A binder for this site on the bacterial large ribosomal subunit protein uL18 has to cover exposed aromatic side chains on a sheet, satisfy the polar loops around them and sit beside an arginine-rich helix. The binder here is a nanobody, with residues numbered sequentially along each chain. All structures and binding outcomes are computational estimates, and none has been measured.

Target sequence: MAKSYTREARIRRHKRVRQKISGSGGRPRLCIFRSLNHIYAQVIDDEKGQTLVAASTLDADIKKETKKNKTGEAELVGTMLAKRAAAKKISQVAFDRGGFKYQGRVKALAEAARKGGLKF

Starting nanobody: QVQLVESGGGLVQAGGSLRLSCAASGFTDSIEIYNWFRRAPGKEREFVAAISWSRGMTFYTDSVQGRFTISRDHAKNTVSLQMNSLRPEDTAVYYCAADVEVGGKGYMYWGQGTRVTVSA

The two are predicted to dock like this:
Amino acid sequence: MAKSYTREARIRRHKRVRQKISGSGGRPRLCIFRSLNHIYAQVIDDEKGQTLVAASTLDADIKKETKKNKTGEAELVGTMLAKRAAAKKISQVAFDRGGFKYQGRVKALAEAARKGGLKF
Amino acid sequence: QVQLVESGGGLVQAGGSLRLSCAASGFTDSIEIYNWFRRAPGKEREFVAAISWSRGMTFYTDSVQGRFTISRDHAKNTVSLQMNSLRPEDTAVYYCAADVEVGGKGYMYWGQGTRVTVSA
């Protein structure tokens, strides 16, 4: 994998997806980002530029769980995100997969968030 | 092959502010996630904040939300942590860290740390 090209291509994909998807009018944006070792999710009010809830594999609550693999960690992140969103009375979001394909850890997070009550 | 150098630590009174900087050098093209961690005396290292390089998405631990701001500067290849409303509990060595992919495997690279002391 060519390091320079891969980073630049990832930047372009992320910019294009964000421009196409925005959270508005009480349906904030669920944004996913992942690295090789971690996955991050946050619910953003784009009109205010404000993160309403967030979760990641770096959270202490998630780090303390017994983890089997990266997909299982992504499920925990999705579950925690949904729990935190519910605590703030957020139920409907616009999904922004951050330029990543809907598979693997991204899919695992999203499906766990849906199971936890987020609608998208 | 990635070097991270923190600066900006020091002694500050409670309620004060400090800005930490992390300069990244070497083969940084594969780095998409930069982090700040901290370690208080006698405690384990804990997550503080993260930022995605390409999209500028930010994540914070609960205890610093609203007080700390992580940012990046593409031109200088730096990540910063603006710390406002500092409390004695924020006293720690602060580390910059990068999530790096090498040969399809993920690694976390760490800086040497910069000490922050918040006096009552």
């Amino acid at each position: 994998m060519a390091k320079s090209y891969t980073r630049e291509a990832r930047i372009r994909r992320h910019k294009r997806v964000r421009q196409k998807i925005s959270g508005s009018g009480g349906r904030p944006r669920l944004c996913i980002f992942r690295s090789l070792n971690h996955i991050y999710a946050q619910v953003i009010d784009d009109e205010k530029g404000q993160t309403l809830v967030a979760a990641s594999t770096l959270d202490a609550d998630i780090k303390k769980e017994t983890k089997k693999n990266k997909t299982g960690e992504a499920e925990l992140v999705g579950t925690m995100l949904a729990k935190r969103a519910a605590a703030k009375k957020i139920s409907q979001v616009a999904f922004d997969r951050g330029g990543f394909k809907y598979q693997g850890r991204v899919k695992a997070l999203a499906e766990a968030a849906r199971k936890g009550g987020l609608k998208f | 092959q990635v070097q991270l150098v923190e600066s900006g630590g020091g002694l500050v009174q409670a309620g004060g502010s400090l800005r930490l900087s992390c300069a990244a050098s070497g083969f940084t093209d594969s780095i998409e996630i930069y982090n700040w961690f901290r370690r208080a005396p006698g405690k384990e290292r804990e997550f503080v904040a993260a930022i995605s390089w390409s999209r500028g998405m930010t994540f914070y631990t609960d205890s610093v939300q609203g007080r700390f701001t992580i940012s990046r500067d593409h031109a200088k290849n730096t990540v910063s942590l603006q710390m406002n409303s500092l409390r004695p509990e924020d006293t720690a060595v602060y580390y910059c860290a990068a999530d790096v992919e090498v040969g399809g495997k993920g690694y976390m690279y760490w800086g040497q740390g910069t000490r922050v002391t918040v006096s009552a």

The starting nanobody is the current lead, and the first mutant adds I33W, N35V and D99N to it. In CDR1, I33 rests on target F33 and Y40, while N35 grazes target Y40 and L58. In CDR3, D99 hydrogen-bonds to target S35 and N37. The mutant comes out behind in the prediction, with no reliable pose. Tryptophan may be too bulky, or neutral asparagine a poorer hydrogen-bond acceptor, but the effects cannot be separated.

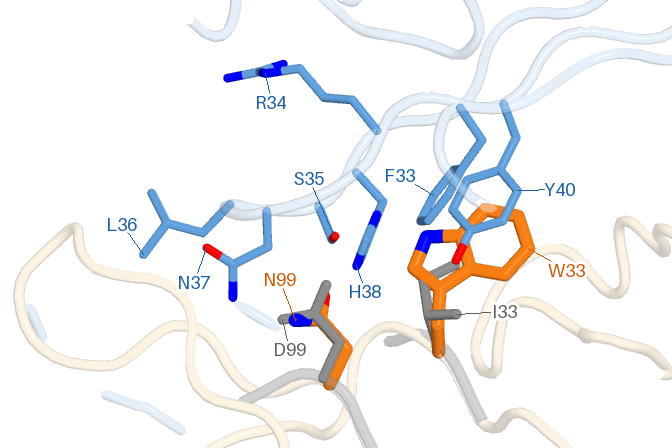
I33W and D99N overlaid on the lead's pose near target F33, S35, N37 and Y40, with old side chains gray, new ones orange and target residues blue. Dashes in these pictures mark polar contacts in a single prediction; the text follows the consensus of the predictions, so the two can differ.

The next mutant pairs A50Y, at a CDR2 residue just reaching target Y40, with D99K, which reverses the charge facing target S35 and N37. It is predicted to diminish binding, and its placement is uncertain. A lysine side chain cannot accept hydrogen bonds as aspartate does, and tyrosine may not fit alanine's space.

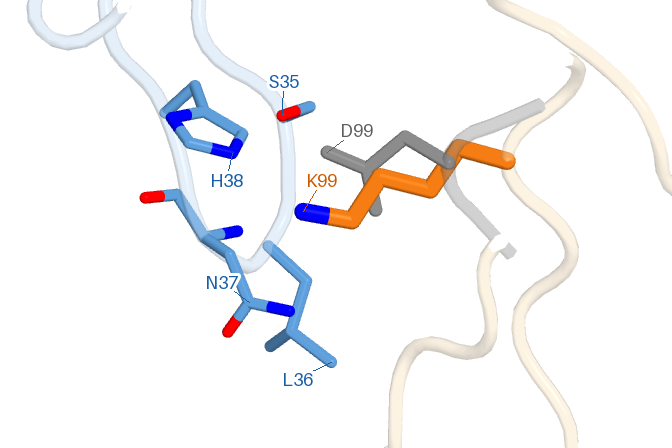
D99K beside target S35, L36, N37 and H38.

R55K and G106D come together. In CDR2, R55 lies against target H14 and R18 and forms a salt bridge with target D96, close to the like charges of target R18 and R29. In CDR3, the G106 backbone hydrogen-bonds to target N37. The prediction puts this mutant behind, without a dependable pose. Lysine may reproduce the salt bridge poorly, or the loop may need glycine's flexibility.

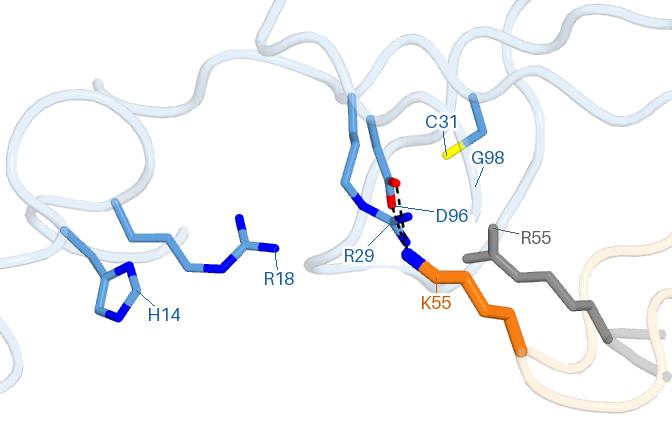
R55K among target H14, R18, R29 and D96.

D99H replaces the partner of target S35 and N37, while K105Q alters a CDR3 residue that only brushes target L36. Predicted binding diminishes, and the new contacts are unresolved. Losing the carboxylate seems the likelier cause, since the lysine makes so little contact.

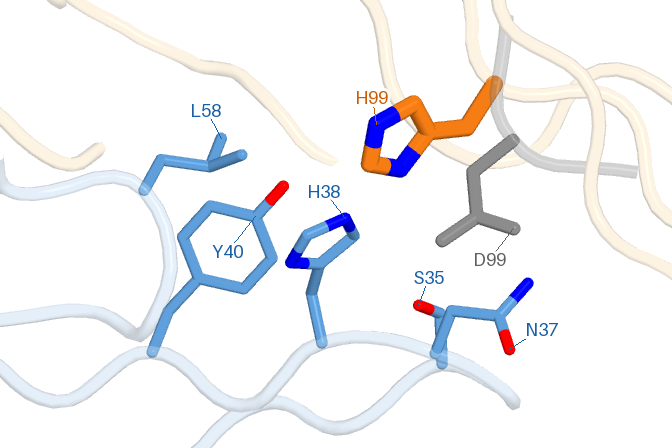
D99H near target S35, N37, H38 and Y40.

Another mutant combines S52Y, M57L and G106V. In CDR2, S52 touches target F33 and M57 lies across target C31, F33 and Q42, while G106 supplies the backbone bond to target N37. The combination falls behind in the prediction and cannot be placed with confidence. Larger or branched side chains may crowd places that suit small or flexible ones.

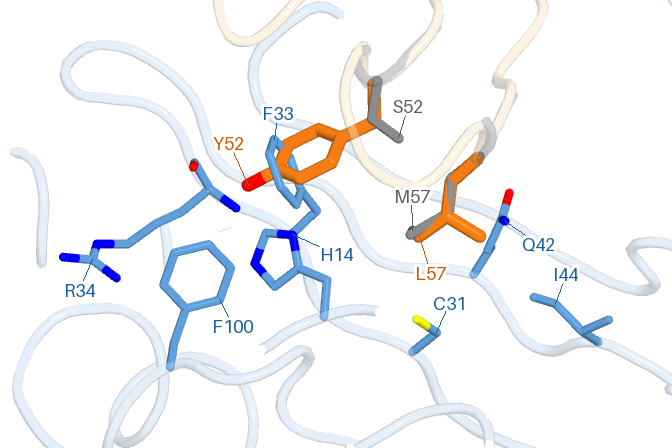
M57L and S52Y overlaid on the lead's pose near target C31, F33 and Q42.

I33Y puts a ring where isoleucine meets target F33 and Y40, and G106S adds a side chain at the backbone contact with target N37. Together they are predicted to diminish binding. No trustworthy pose emerges, so crowding at the sheet and strain in CDR3 are only possibilities.

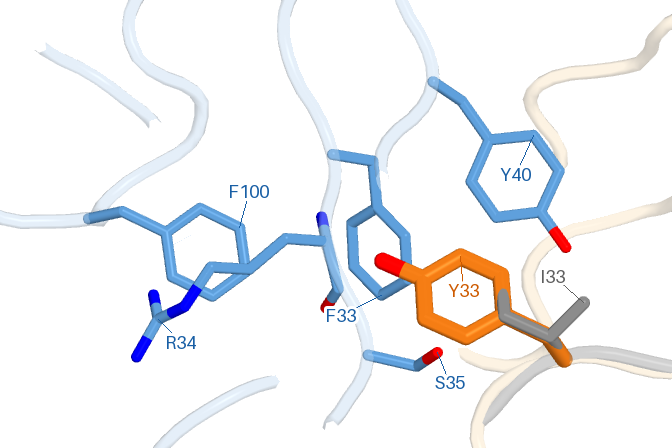
I33Y overlaid on the lead's pose beside target F33, S35 and Y40.

I33G, S52N and F59I all face the sheet. Binder I33 and S52 share target F33, and F59 in CDR2 covers target Y40, A41, Q42 and A54. This mutant trails the current lead in the prediction, with no clear binding geometry. Removing the isoleucine side chain and the phenyl ring plausibly leaves the aromatic patch poorly covered.

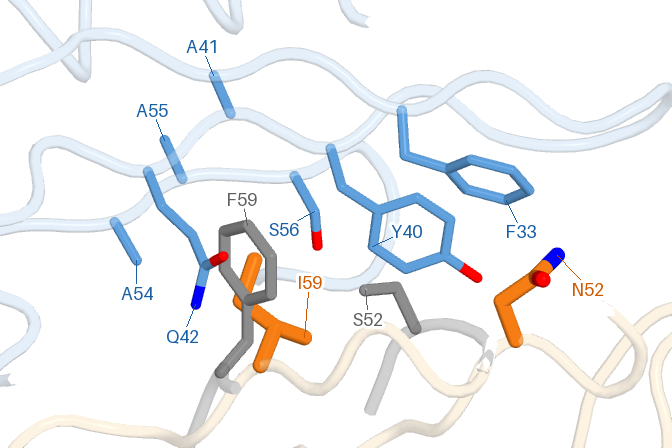
F59I and S52N against target F33, Y40, Q42 and A54.

M57N makes the contact with target C31, F33 and Q42 polar, and D99H again replaces the acid at target S35 and N37. The pair comes out behind in the prediction, its pose undetermined. An amide is probably a poor substitute for methionine on a hydrophobic surface, though histidine could account for the result alone.

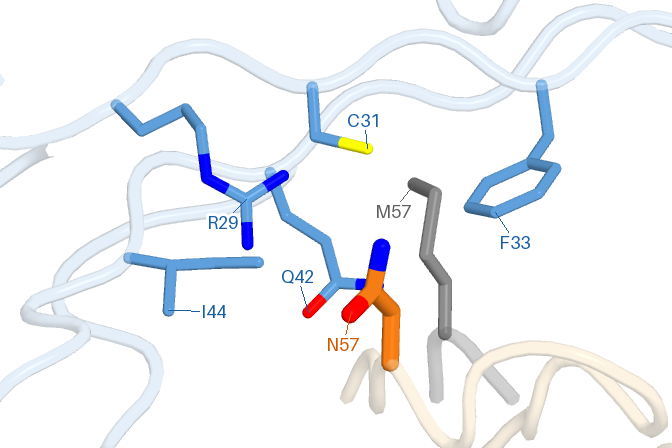
M57N near target C31, F33 and Q42.

D29E, I33Y and W53Y span the helix and the sheet. D29 in CDR1 touches target K3 and S4, I33 meets target F33 and Y40, and W53 in CDR2 leans on target R7. Binding is predicted to diminish, and no contacts can be assigned. A ring at binder position 33 is again a suspect, but the other changes may contribute.

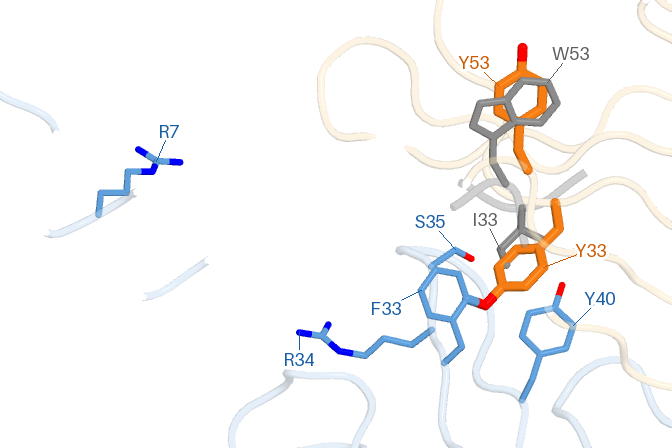
I33Y and W53Y with target R7, F33 and Y40.

F59I removes the ring over target Y40, A41, Q42 and A54, this time alongside M108S, at a CDR3 residue that skims target H38. The mutant lands behind in the prediction and lacks a reliable pose. A short, branched side chain probably covers this stretch of sheet less well than a flat ring.

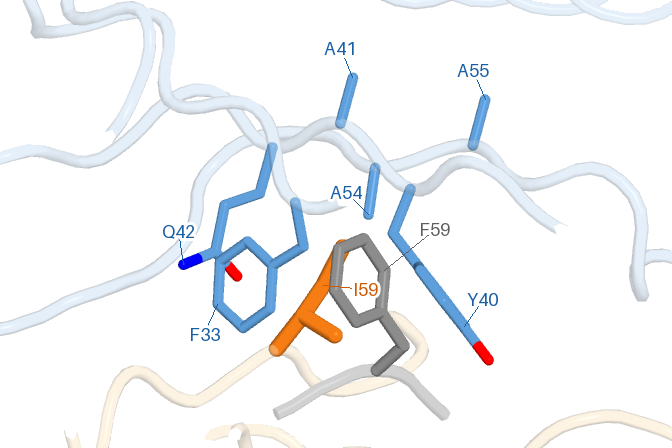
F59I beside target Y40, A41, Q42 and A54.

S54A and F59Y remove a hydroxyl from one CDR2 position and add one at another. S54 touches target I11 and hydrogen-bonds to target H14, while F59 covers the patch around target Y40. The pair is predicted to boost binding and becomes the current lead. Y59 lies against target F33, Y40, Q42, A54, A55 and S56, and hydrogen-bonds to target D59 and the backbone of target A55 and S56. Binder I33 also gains contact with target S35. Meanwhile binder A54 has no steady partner, and binder D29 and W53 release target K3 and R7, respectively. Tyrosine probably helps by adding polar anchoring while keeping the ring, although its effect is not isolated from S54A.

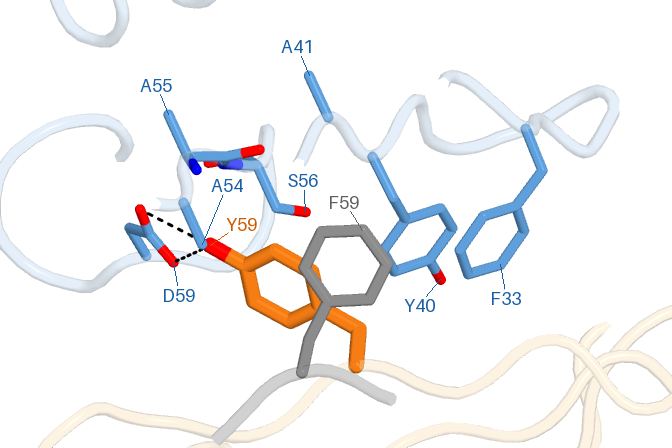
F59Y with target Y40, A55, S56 and D59.

On this new background come S30G, at a CDR1 residue with no persistent target contact, and Y107R, at a CDR3 residue that grazes target N37. The mutant comes out ahead in the prediction, and both changes are carried forward. G30 still has no partner and R107 still only grazes target N37, so the contacts do not explain the gain.

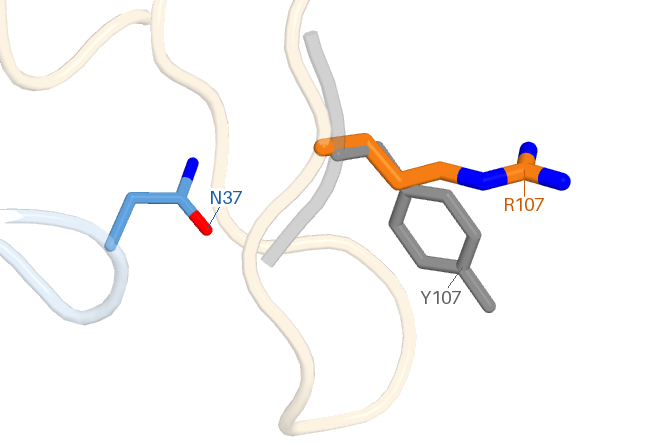
Y107R beside target N37.

I33L shifts the branch point of the side chain touching target F33, S35 and Y40, and E101N shortens and neutralizes the CDR3 residue against target L36. Predicted binding diminishes sharply. L33 keeps the target's aromatics but loses target S35, N101 still touches target L36, and binder E32 gains a hydrogen bond to that leucine's backbone. Such modest shifts hardly explain so large a drop, though the shape of L33 or the lost charge may matter.

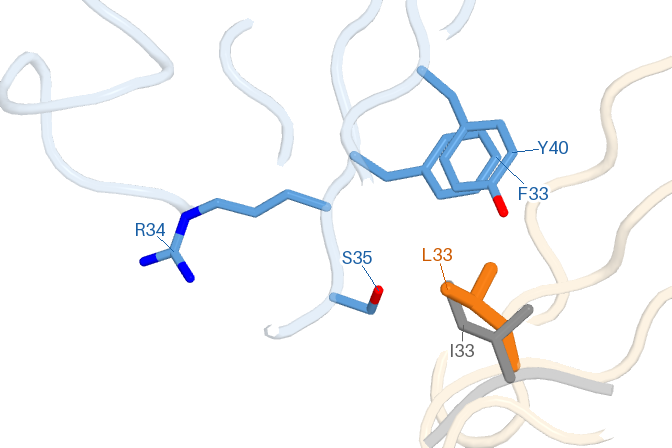
I33L against target F33, S35 and Y40.

I33F puts a ring at the contact with target F33, S35 and Y40, while Y59N removes the ring that covers the sheet and reaches target D59. The prediction leaves this mutant far behind, with no credible pose. Asparagine is probably too short to replace tyrosine, and phenylalanine may crowd the target's aromatics.

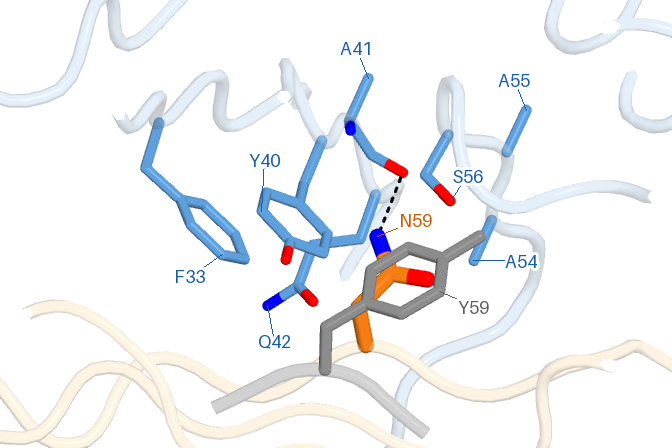
Y59N near target F33, Y40, A55 and S56.

Y59M replaces the same hydrogen-bonded tyrosine, and R107N alters the glancing contact with target N37. This pair is predicted to diminish binding greatly. M59 retains much of the packing, but loses target Q42 and the hydrogen bonds to target A55, S56 and D59. N107 stays peripheral, and binder E32 gains its bond to the backbone of target L36. The pattern suggests that hydrophobic coverage alone cannot substitute for tyrosine.

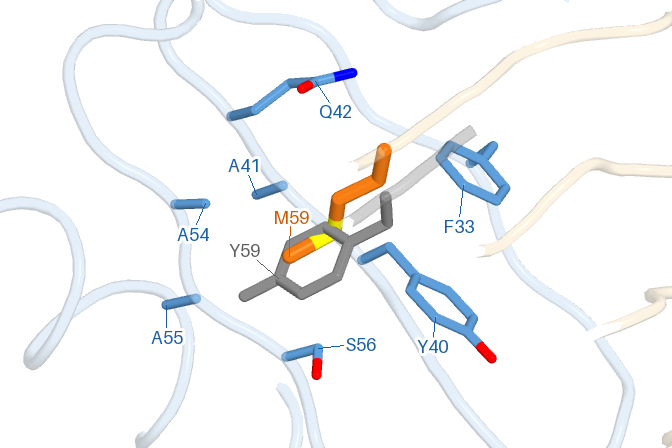
Y59M over target F33, Y40, Q42 and S56.

I33V trims the side chain on target F33, S35 and Y40, and comes with G104E and R107V, at CDR3 residues that lightly touch target L36 and N37, respectively. The mutant comes out ahead in the prediction and becomes the current lead. V33 keeps target F33 and Y40, while E104 and V107 remain marginal. Relative to the previous lead, binder E32 gains the bond to the backbone of target L36, binder R55 settles against target H14, and the binder's G106 backbone bonds to target N37. Valine keeps the beta branching of isoleucine, which may explain why it fares differently from leucine despite the same partners, but the CDR3 changes could also be responsible. The E32 bond appears in losing mutants too, so it is not sufficient by itself.

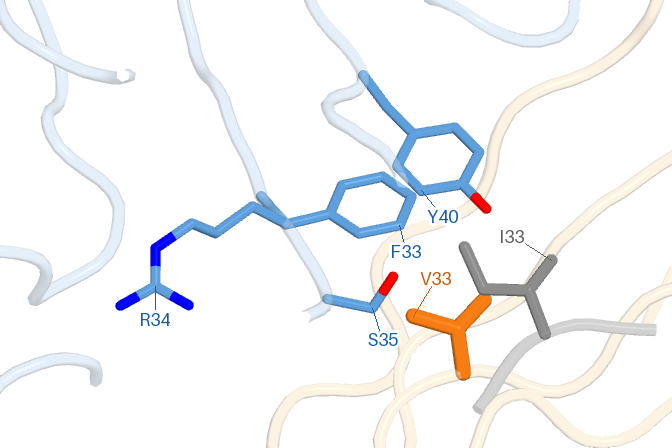
I33V beside target F33, S35 and Y40.

The best design overall carries S30G, I33V, S54A, F59Y, G104E and Y107V. It comes out far ahead of the start in the prediction, with moderate confidence in its modelled interface.

Final nanobody: QVQLVESGGGLVQAGGSLRLSCAASGFTDGIEVYNWFRRAPGKEREFVAAISWARGMTYYTDSVQGRFTISRDHAKNTVSLQMNSLRPEDTAVYYCAADVEVGEKGVMYWGQGTRVTVSA

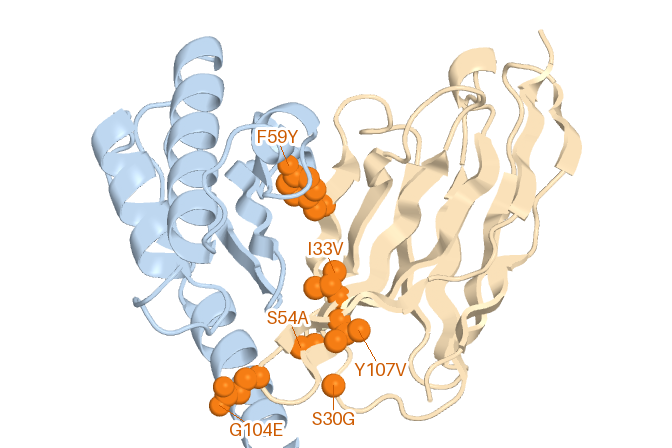
The whole final complex, with the target pale blue, the binder pale orange and side chains that differ from the start as orange spheres.

The predictions favor a binder that covers target F33 and Y40 and hydrogen-bonds around that patch. Binder position 59 is best served by tyrosine, which can lie on the sheet while reaching target D59 and the nearby backbone. Binder position 33 appears to prefer a compact, beta-branched valine or isoleucine. At the target's S35 to N37 loop, the favored design keeps binder D99 as a hydrogen-bond acceptor, G106 for its backbone bond and E101 against target L36. In CDR2 it keeps small A50 and S52 and flexible M57 on the aromatics, with R55 against target H14. Binder positions 30, 54, 104 and 107 tolerate change.

The predictions disfavor mutants that put a ring or leucine at binder position 33, remove the ring at 59, replace the acid at 99 or add a side chain at 106. Each of these changes comes with others, so the preferences are inferences from combinations.